# A nanobody against a Bacteroidota AbrB/MazE/SpoVT family DNA-binding domain-containing protein

Target sequence: MKIRISGNSVRLRLSQSEVLHFVSQGLVSDECHFGNEKLTYQIAQYNGNEIVASLTGQTISVQVPENLAAHWDTDTRVGFDGRMANGLFILIEKDFQCLKPRPNEDESDLFPNPQAECGDHD

Starting nanobody, numbered sequentially along the chain: QVQLVESGGGLVQPGGSLRLSCAASGFTFSNYYMAWFRQAPGKEREGVSWLSLSGSYATYVDSVKDRFTISRHNANNTVYLQMNMLKPEDTAIYYCAALLDFDGRDNPDGYDYWGQGTQVTVSS

Predicted complex (target, then binder):
Amino acid sequence: MKIRISGNSVRLRLSQSEVLHFVSQGLVSDECHFGNEKLTYQIAQYNGNEIVASLTGQTISVQVPENLAAHWDTDTRVGFDGRMANGLFILIEKDFQCLKPRPNEDESDLFPNPQAECGDHD
Amino acid sequence: QVQLVESGGGLVQPGGSLRLSCAASGFTFSNYYMAWFRQAPGKEREGVSWLSLSGSYATYVDSVKDRFTISRHNANNTVYLQMNMLKPEDTAIYYCAALLDFDGRDNPDGYDYWGQGTQVTVSS
Repeated sequence: MKIRISGNSVRLRLSQSEVLHFVSQGLVSDECHFGNEKLTYQIAQYNGNEIVASLTGQTISVQVPENLAAHWDTDTRVGFDGRMANGLFILIEKDFQCLKPRPNEDESDLFPNPQAECGDHD
Repeated sequence: QVQLVESGGGLVQPGGSLRLSCAASGFTFSNYYMAWFRQAPGKEREGVSWLSLSGSYATYVDSVKDRFTISRHNANNTVYLQMNMLKPEDTAIYYCAALLDFDGRDNPDGYDYWGQGTQVTVSS
């Protein structure tokens, strides 16, 4: 699972297997290790109405309403977004294959690029 | 066939208001980020505003901040630009654009679909 923080925004990108796991099990978690310390970042389903995020200790948690998450593994939605009252922008997306693959990046579990099926590049 | 069709441009006096509309067809509108660009005579095309998939978050170039408001109606496949307190420097052709890949949002070359543009002229 990829995380990007840019100013007052958090973006998560999920591979195909991660989207399936998120929909079926309700939680996807990943870690970044800094020697003896680790940052955990996770996405979870919950019984609420809004996409929200929190930082508790060394854990970034993104919570998605259950009804919004339902069937995301099989439908055509590329993702979800929300904005918290404090102005935090939250973006959750399927991780799509690049039209020009990056060296040393494994894209085998990424979603097919929707534009690759439409012919010429724009 | 993908189409983006802008409307609502025209001639307006300084301090006036215009509402631009962009009607989209031929793609899944709710999966695309939407933006407005403008091009003044003799200048490069510049980003004016960008809007998230749900319409919950927008960005603006500093020169239009607090005067322009971008919005979208996903059920009607339409994006809007409300332009208030118009200035002669806002005179340009305004283009609607659609973007699939969030990372491409800052560069015109990253945008997948473009409208033909609508002229906005603010009389001096």

All structures and binding effects here are computed predictions, not measurements.

## CDR2 and the target's strands

Following S54R, the target is predicted to be bound less well than by the reference, at this point the starting nanobody. Binder S54, in CDR2, hydrogen-bonds to target D81 through both its backbone and its hydroxyl. Arginine could in principle pair with that aspartate, but the mutant cannot be placed on the target with confidence. A long side chain may be a poor substitute for such close-range bonding.

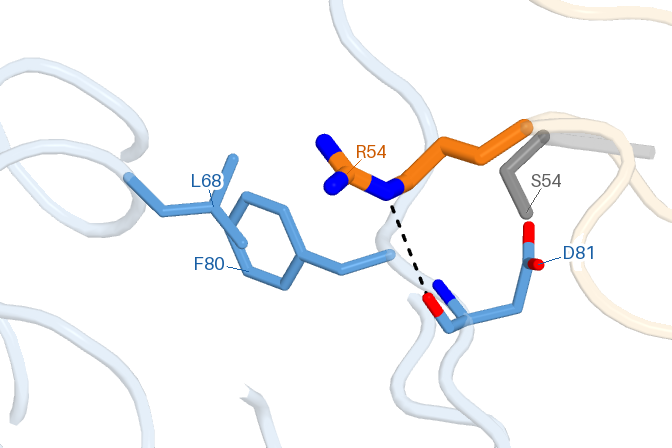
S54R near target L68, F80 and D81, with the old side chain in gray, the new one in orange and target residues in blue. The close-ups each come from a single predicted structure, whose polar contacts are dashed; some don't hold up in repeat predictions, and the text doesn't count them.

Y57D, compared with the reference, is predicted to reduce affinity sharply. The ring of binder Y57, also in CDR2, lies against target R83 and F89, and without it no reliable binding mode emerges. Aspartate offers a charge complementary to the arginine, but presumably too little surface to cover the phenylalanine.

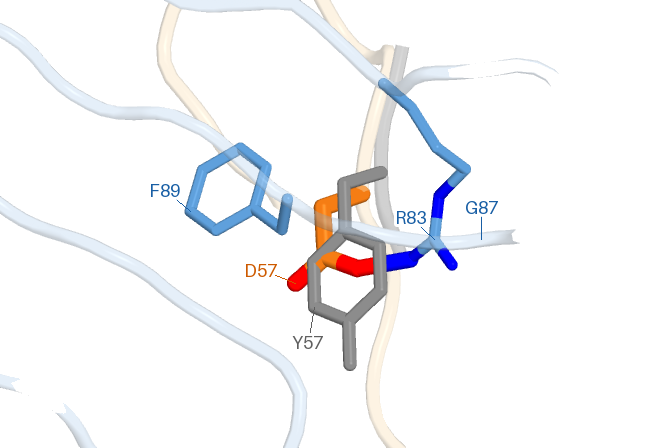
Y57D with target R83, G87 and F89.

## The arginine cluster and the adjoining surface

For this binder, F102S greatly helps predicted binding. In CDR3, F102 rests against target R11, F89 and L91, whereas serine hydrogen-bonds to target R11, R13 and E93. Binder D101 also gains a salt bridge to target R13, and binder R105 no longer sits close to the like charge of target R4, although binder Y57 loses its contact with target R83. A small hydroxyl side chain seems to suit this charged patch better than a bulky ring, perhaps also letting the loop settle differently. This mutant becomes the reference.

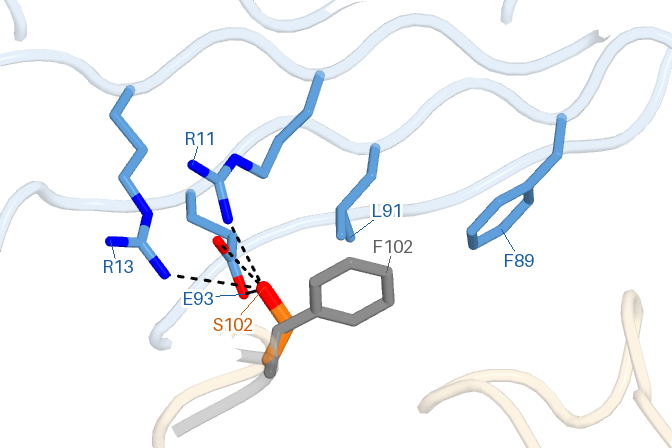
F102S with target R11, R13, F89, L91 and E93.

Predicted affinity after S56A stands about level with that of the reference. Binder S56 in CDR2 gives up a hydrogen bond to target D81, and the alanine only grazes target D81 and R83. That bond appears dispensable, possibly because binder S52 and S54 also engage the aspartate. The reference is unchanged.

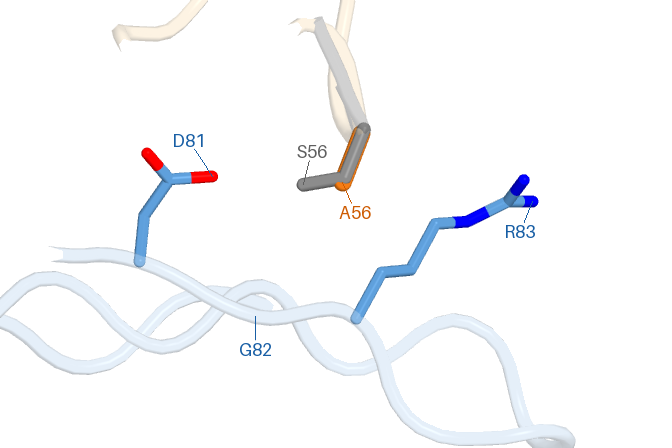
S56A with target D81, G82 and R83.

The Y33E+S102K+Y113T mutant is predicted to be a far worse binder than the reference. In the reference, Y33 in CDR1 leans on target L91 and hydrogen-bonds to E93, binder S102 bonds to the charged patch, and Y113 in CDR3 hydrogen-bonds to target Q115. The mutant has no dependable placement. Glutamate near target E93 and lysine near target R11 and R13 could both be repelled, but the substitutions cannot be judged separately.

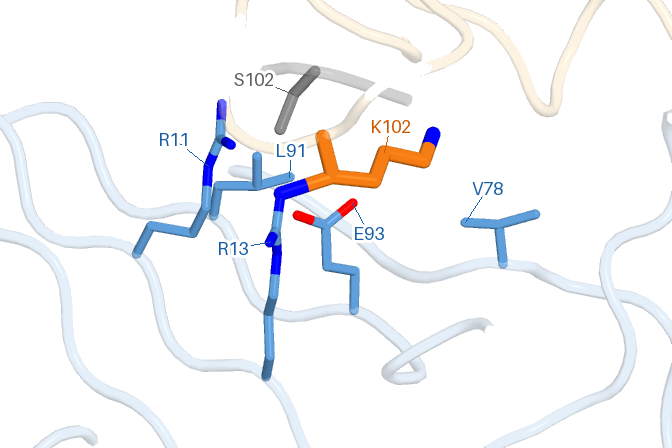
S102K with target R11, R13, V78, L91 and E93.

Following Y33V+S56H+S102A, the target is expected to be bound far less well than by the reference. Together these remove the ring that meets target L91 and the hydroxyls that reach target D81, R11, R13 and E93, and the modelled complex becomes uncertain. Alanine keeps binder position 102 small but offers no side-chain hydrogen bonds. That may matter, though the shorter valine or bulkier histidine could also be responsible.

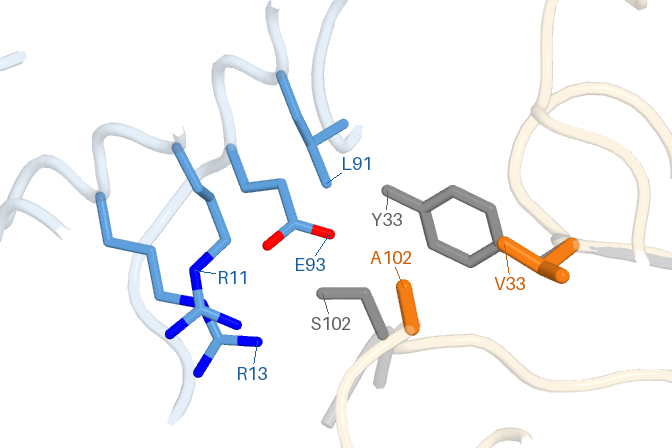
S102A and Y33V, laid onto the reference's pose, with target R11, R13, L91 and E93.

Y57E, compared with the reference, is predicted to lower affinity by a wide margin. Like the tyrosine, the glutamate touches target F89, and it adds a salt bridge to target R83, so the contacts alone do not explain the loss. Taken with Y57D, the result suggests that a broad aromatic face is worth more here than a complementary charge.

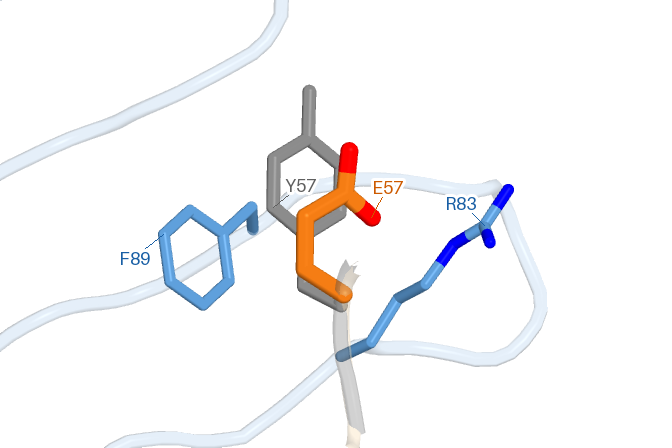
Y57E with target R83 and F89.

For this binder, D101G+S102Y+D103I severely hinders predicted binding. Binder D101 forms a salt bridge with target R13, and binder D103 with target R4, R11, R13 and R102. The mutant removes both charges, puts a large ring in place of the hydrogen-bonding serine between them, and has no convincing fit to the target. The acidic, polar character of this CDR3 stretch probably matters, although no single substitution can be blamed.

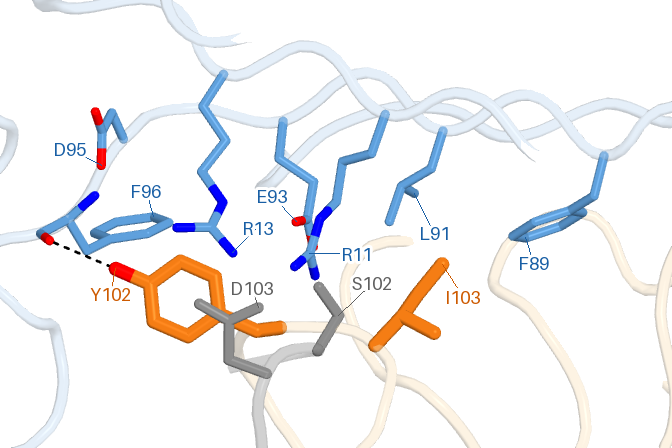
S102Y and D103I with target R11, R13, F89, L91, E93, D95 and F96.

## Around target F89 and D81

Predicted affinity after W50Y falls far below that of the reference. Binder W50, at the start of CDR2, packs against target F89, while tyrosine keeps no consistent contact with the target. Being aromatic is apparently not enough, and the larger indole may be needed to reach the phenylalanine.

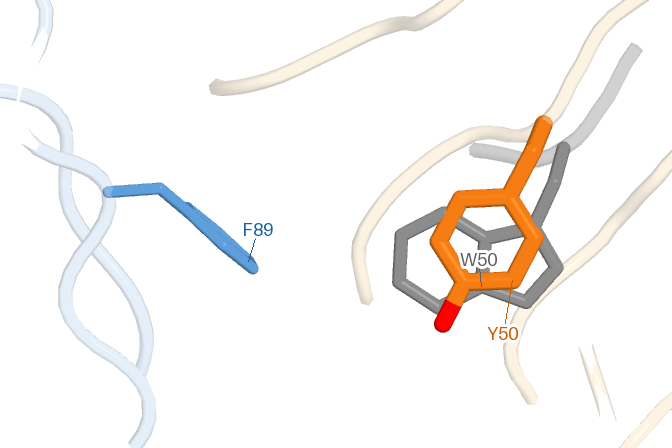
W50Y with target F89.

The S56A+P108E+G110E mutant is predicted to be a better binder than the reference. Binder A56 rests against target G82, replacing the serine's hydrogen bond to D81. Binder positions 108 and 110 in CDR3 make no lasting target contact before or after. Because S56A alone is about neutral, the glutamates probably contribute, but the contacts do not show how or which one matters. They might alter the loop's shape or add long-range attraction to the target's arginines. All three substitutions are carried forward in the new reference.

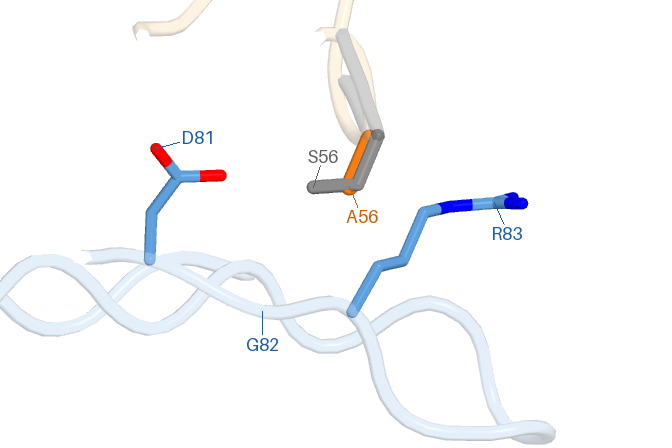
S56A with target D81, G82 and R83.

Following S54G, the target is predicted to be bound much more weakly than by the reference. Glycine keeps the backbone hydrogen bond to target D81 but loses the side-chain one, and added packing of binder S52 against D81 does not compensate. With both arginine and glycine faring worse, the short hydroxyl of binder S54 looks important. Glycine may also loosen the loop.

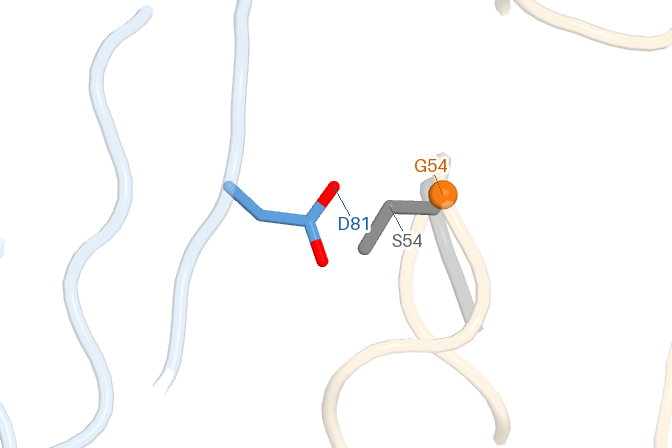
S54G with target D81.

L53S+Y57E+L100I, compared with the reference, is predicted to cut affinity steeply. In the reference, L53 in CDR2 lies on target G79 and bonds through its backbone to D81, binder Y57 meets target F89, and L100 in CDR3 meets target P114. The mutant's position on the target is unresolved. Y57E is already very costly alone in an earlier reference, so this says little about either leucine.

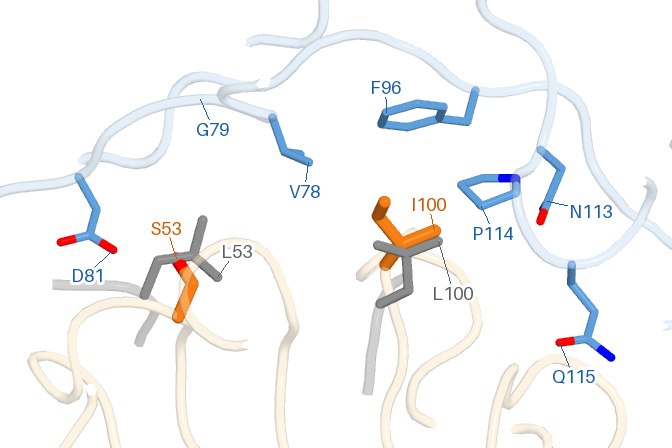
L100I and L53S with target V78, G79, D81, F96, N113, P114 and Q115.

## Target L91, E93 and the Q115 loop

For this binder, S102V hinders predicted binding. Valine packs against target R11 and L91 but cannot make the serine's hydrogen bonds to R11, R13 and E93. The salt bridge from binder D101 to target R13 disappears too. This echoes the starting phenylalanine: nonpolar packing at binder position 102 seems a poor trade for the polar network.

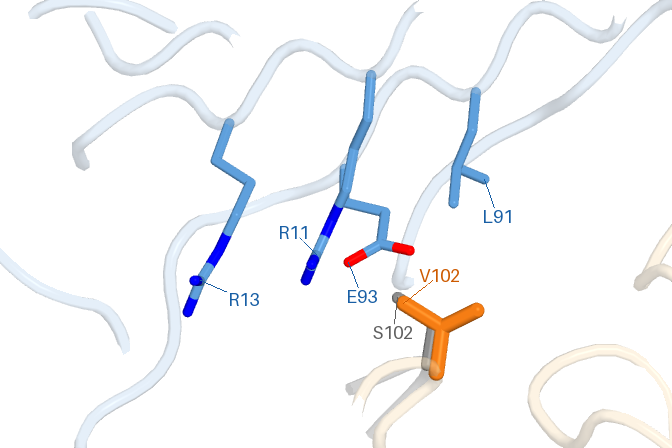
S102V with target R11, R13, L91 and E93.

Predicted affinity after Y113R stands below that of the reference. Binder Y113 hydrogen-bonds to target Q115, while the arginine finds no steady partner. Binder Y32 also loses its hydrogen bond to Q115, though binder L100 now touches that residue. The tyrosine may help hold this target loop where Y32 can reach it.

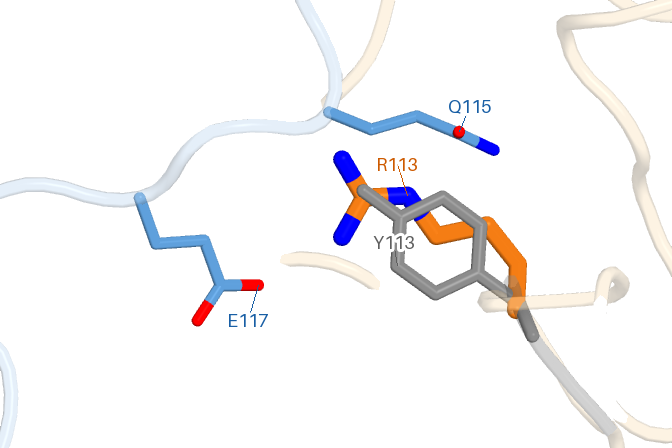
Y113R with target Q115 and E117.

The Y33F mutant is predicted to be a better binder than the reference. Phenylalanine keeps the packing on target L91 and drops the hydrogen bond to E93, while binder Y57 regains contact with target R83. The ring appears to be the useful part of this residue. With binder S102 already bonding to target E93, the tyrosine hydroxyl may not repay the cost of shedding its water. This mutant becomes the reference.

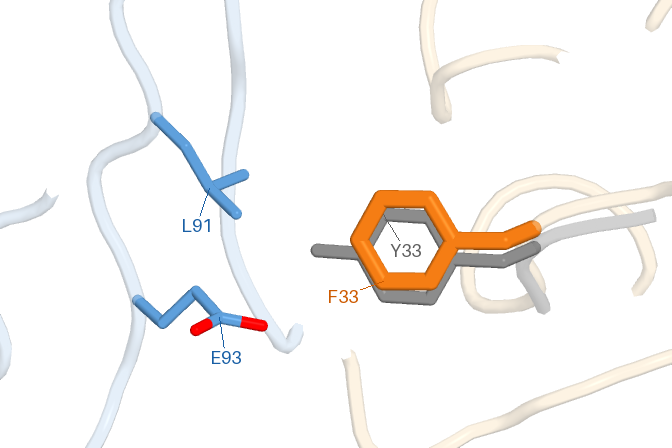
Y33F with target L91 and E93.

Following L53D+D109E+Y113D, the target is expected to be bound far less well than by the reference. Binder L53 lies on target G79 and binder Y113 bonds to target Q115, while D109 in CDR3 has no regular contact. No trustworthy complex is obtained for the mutant. Aspartate at binder position 53 would put a negative charge near target D81, and the other new aspartate removes a tyrosine that already seems useful, but their effects are not isolated.

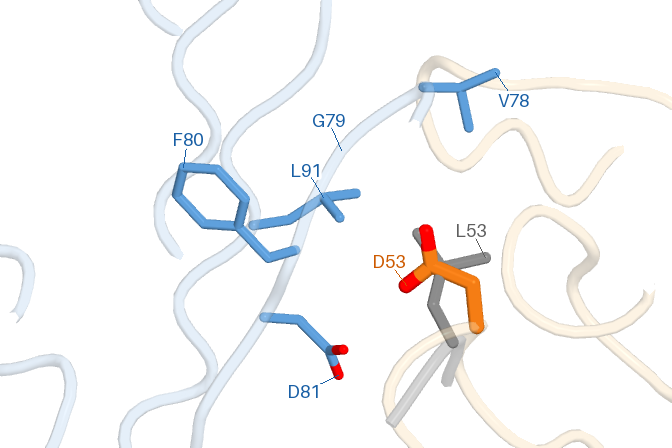
L53D, laid onto the reference's pose, with target V78, G79, F80, D81 and L91.

## What the target asks of a binder

The best design overall carries Y33F+S56A+F102S+P108E+G110E. It is predicted to bind far better than the starting nanobody, with a confidently modelled interface.

Final sequence: QVQLVESGGGLVQPGGSLRLSCAASGFTFSNYFMAWFRQAPGKEREGVSWLSLSGAYATYVDSVKDRFTISRHNANNTVYLQMNMLKPEDTAIYYCAALLDSDGRDNEDEYDYWGQGTQVTVSS

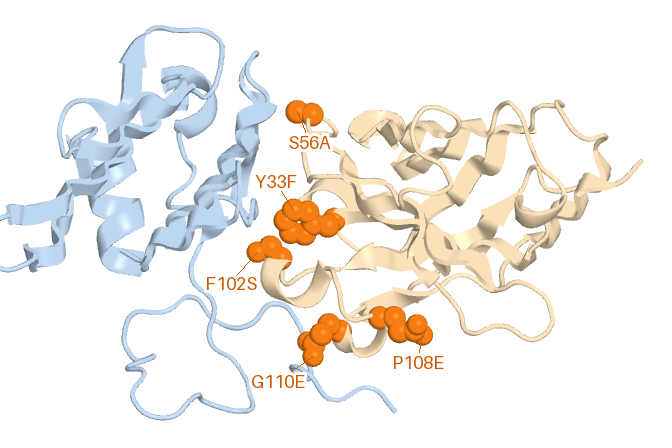
The final complex, with the target in pale blue, the binder in pale orange and side chains that differ from the start as orange spheres.

The predictions favor an acidic, polar CDR3 against target R4, R11 and R13. Binder D101 and D103 supply salt bridges, and between them a small hydroxyl at position 102 reaches target R11, R13 and E93. That serine gives the largest predicted gain.

On the neighbouring nonpolar surface, they favor aromatic side chains: binder W50 and Y57 on target F89, and F33 on target L91. Target D81 is met by binder S52 and S54, with the S54 hydroxyl apparently important, while position 56 tolerates alanine. Binder Y113 and Y32 hydrogen-bond to target Q115. Binder N31, L53 and L100 add contacts along target T76 to G79 and at P114, though none is tested alone. The glutamates at binder 108 and 110 are favored only as part of a combination.

The predictions disfavor phenylalanine or valine at binder 102, acids at 57, tyrosine at 50, glycine or arginine at 54, and arginine at 113. Charge appears to help where it faces the arginine cluster, but even a new salt bridge does not make up for losing the ring that covers target F89.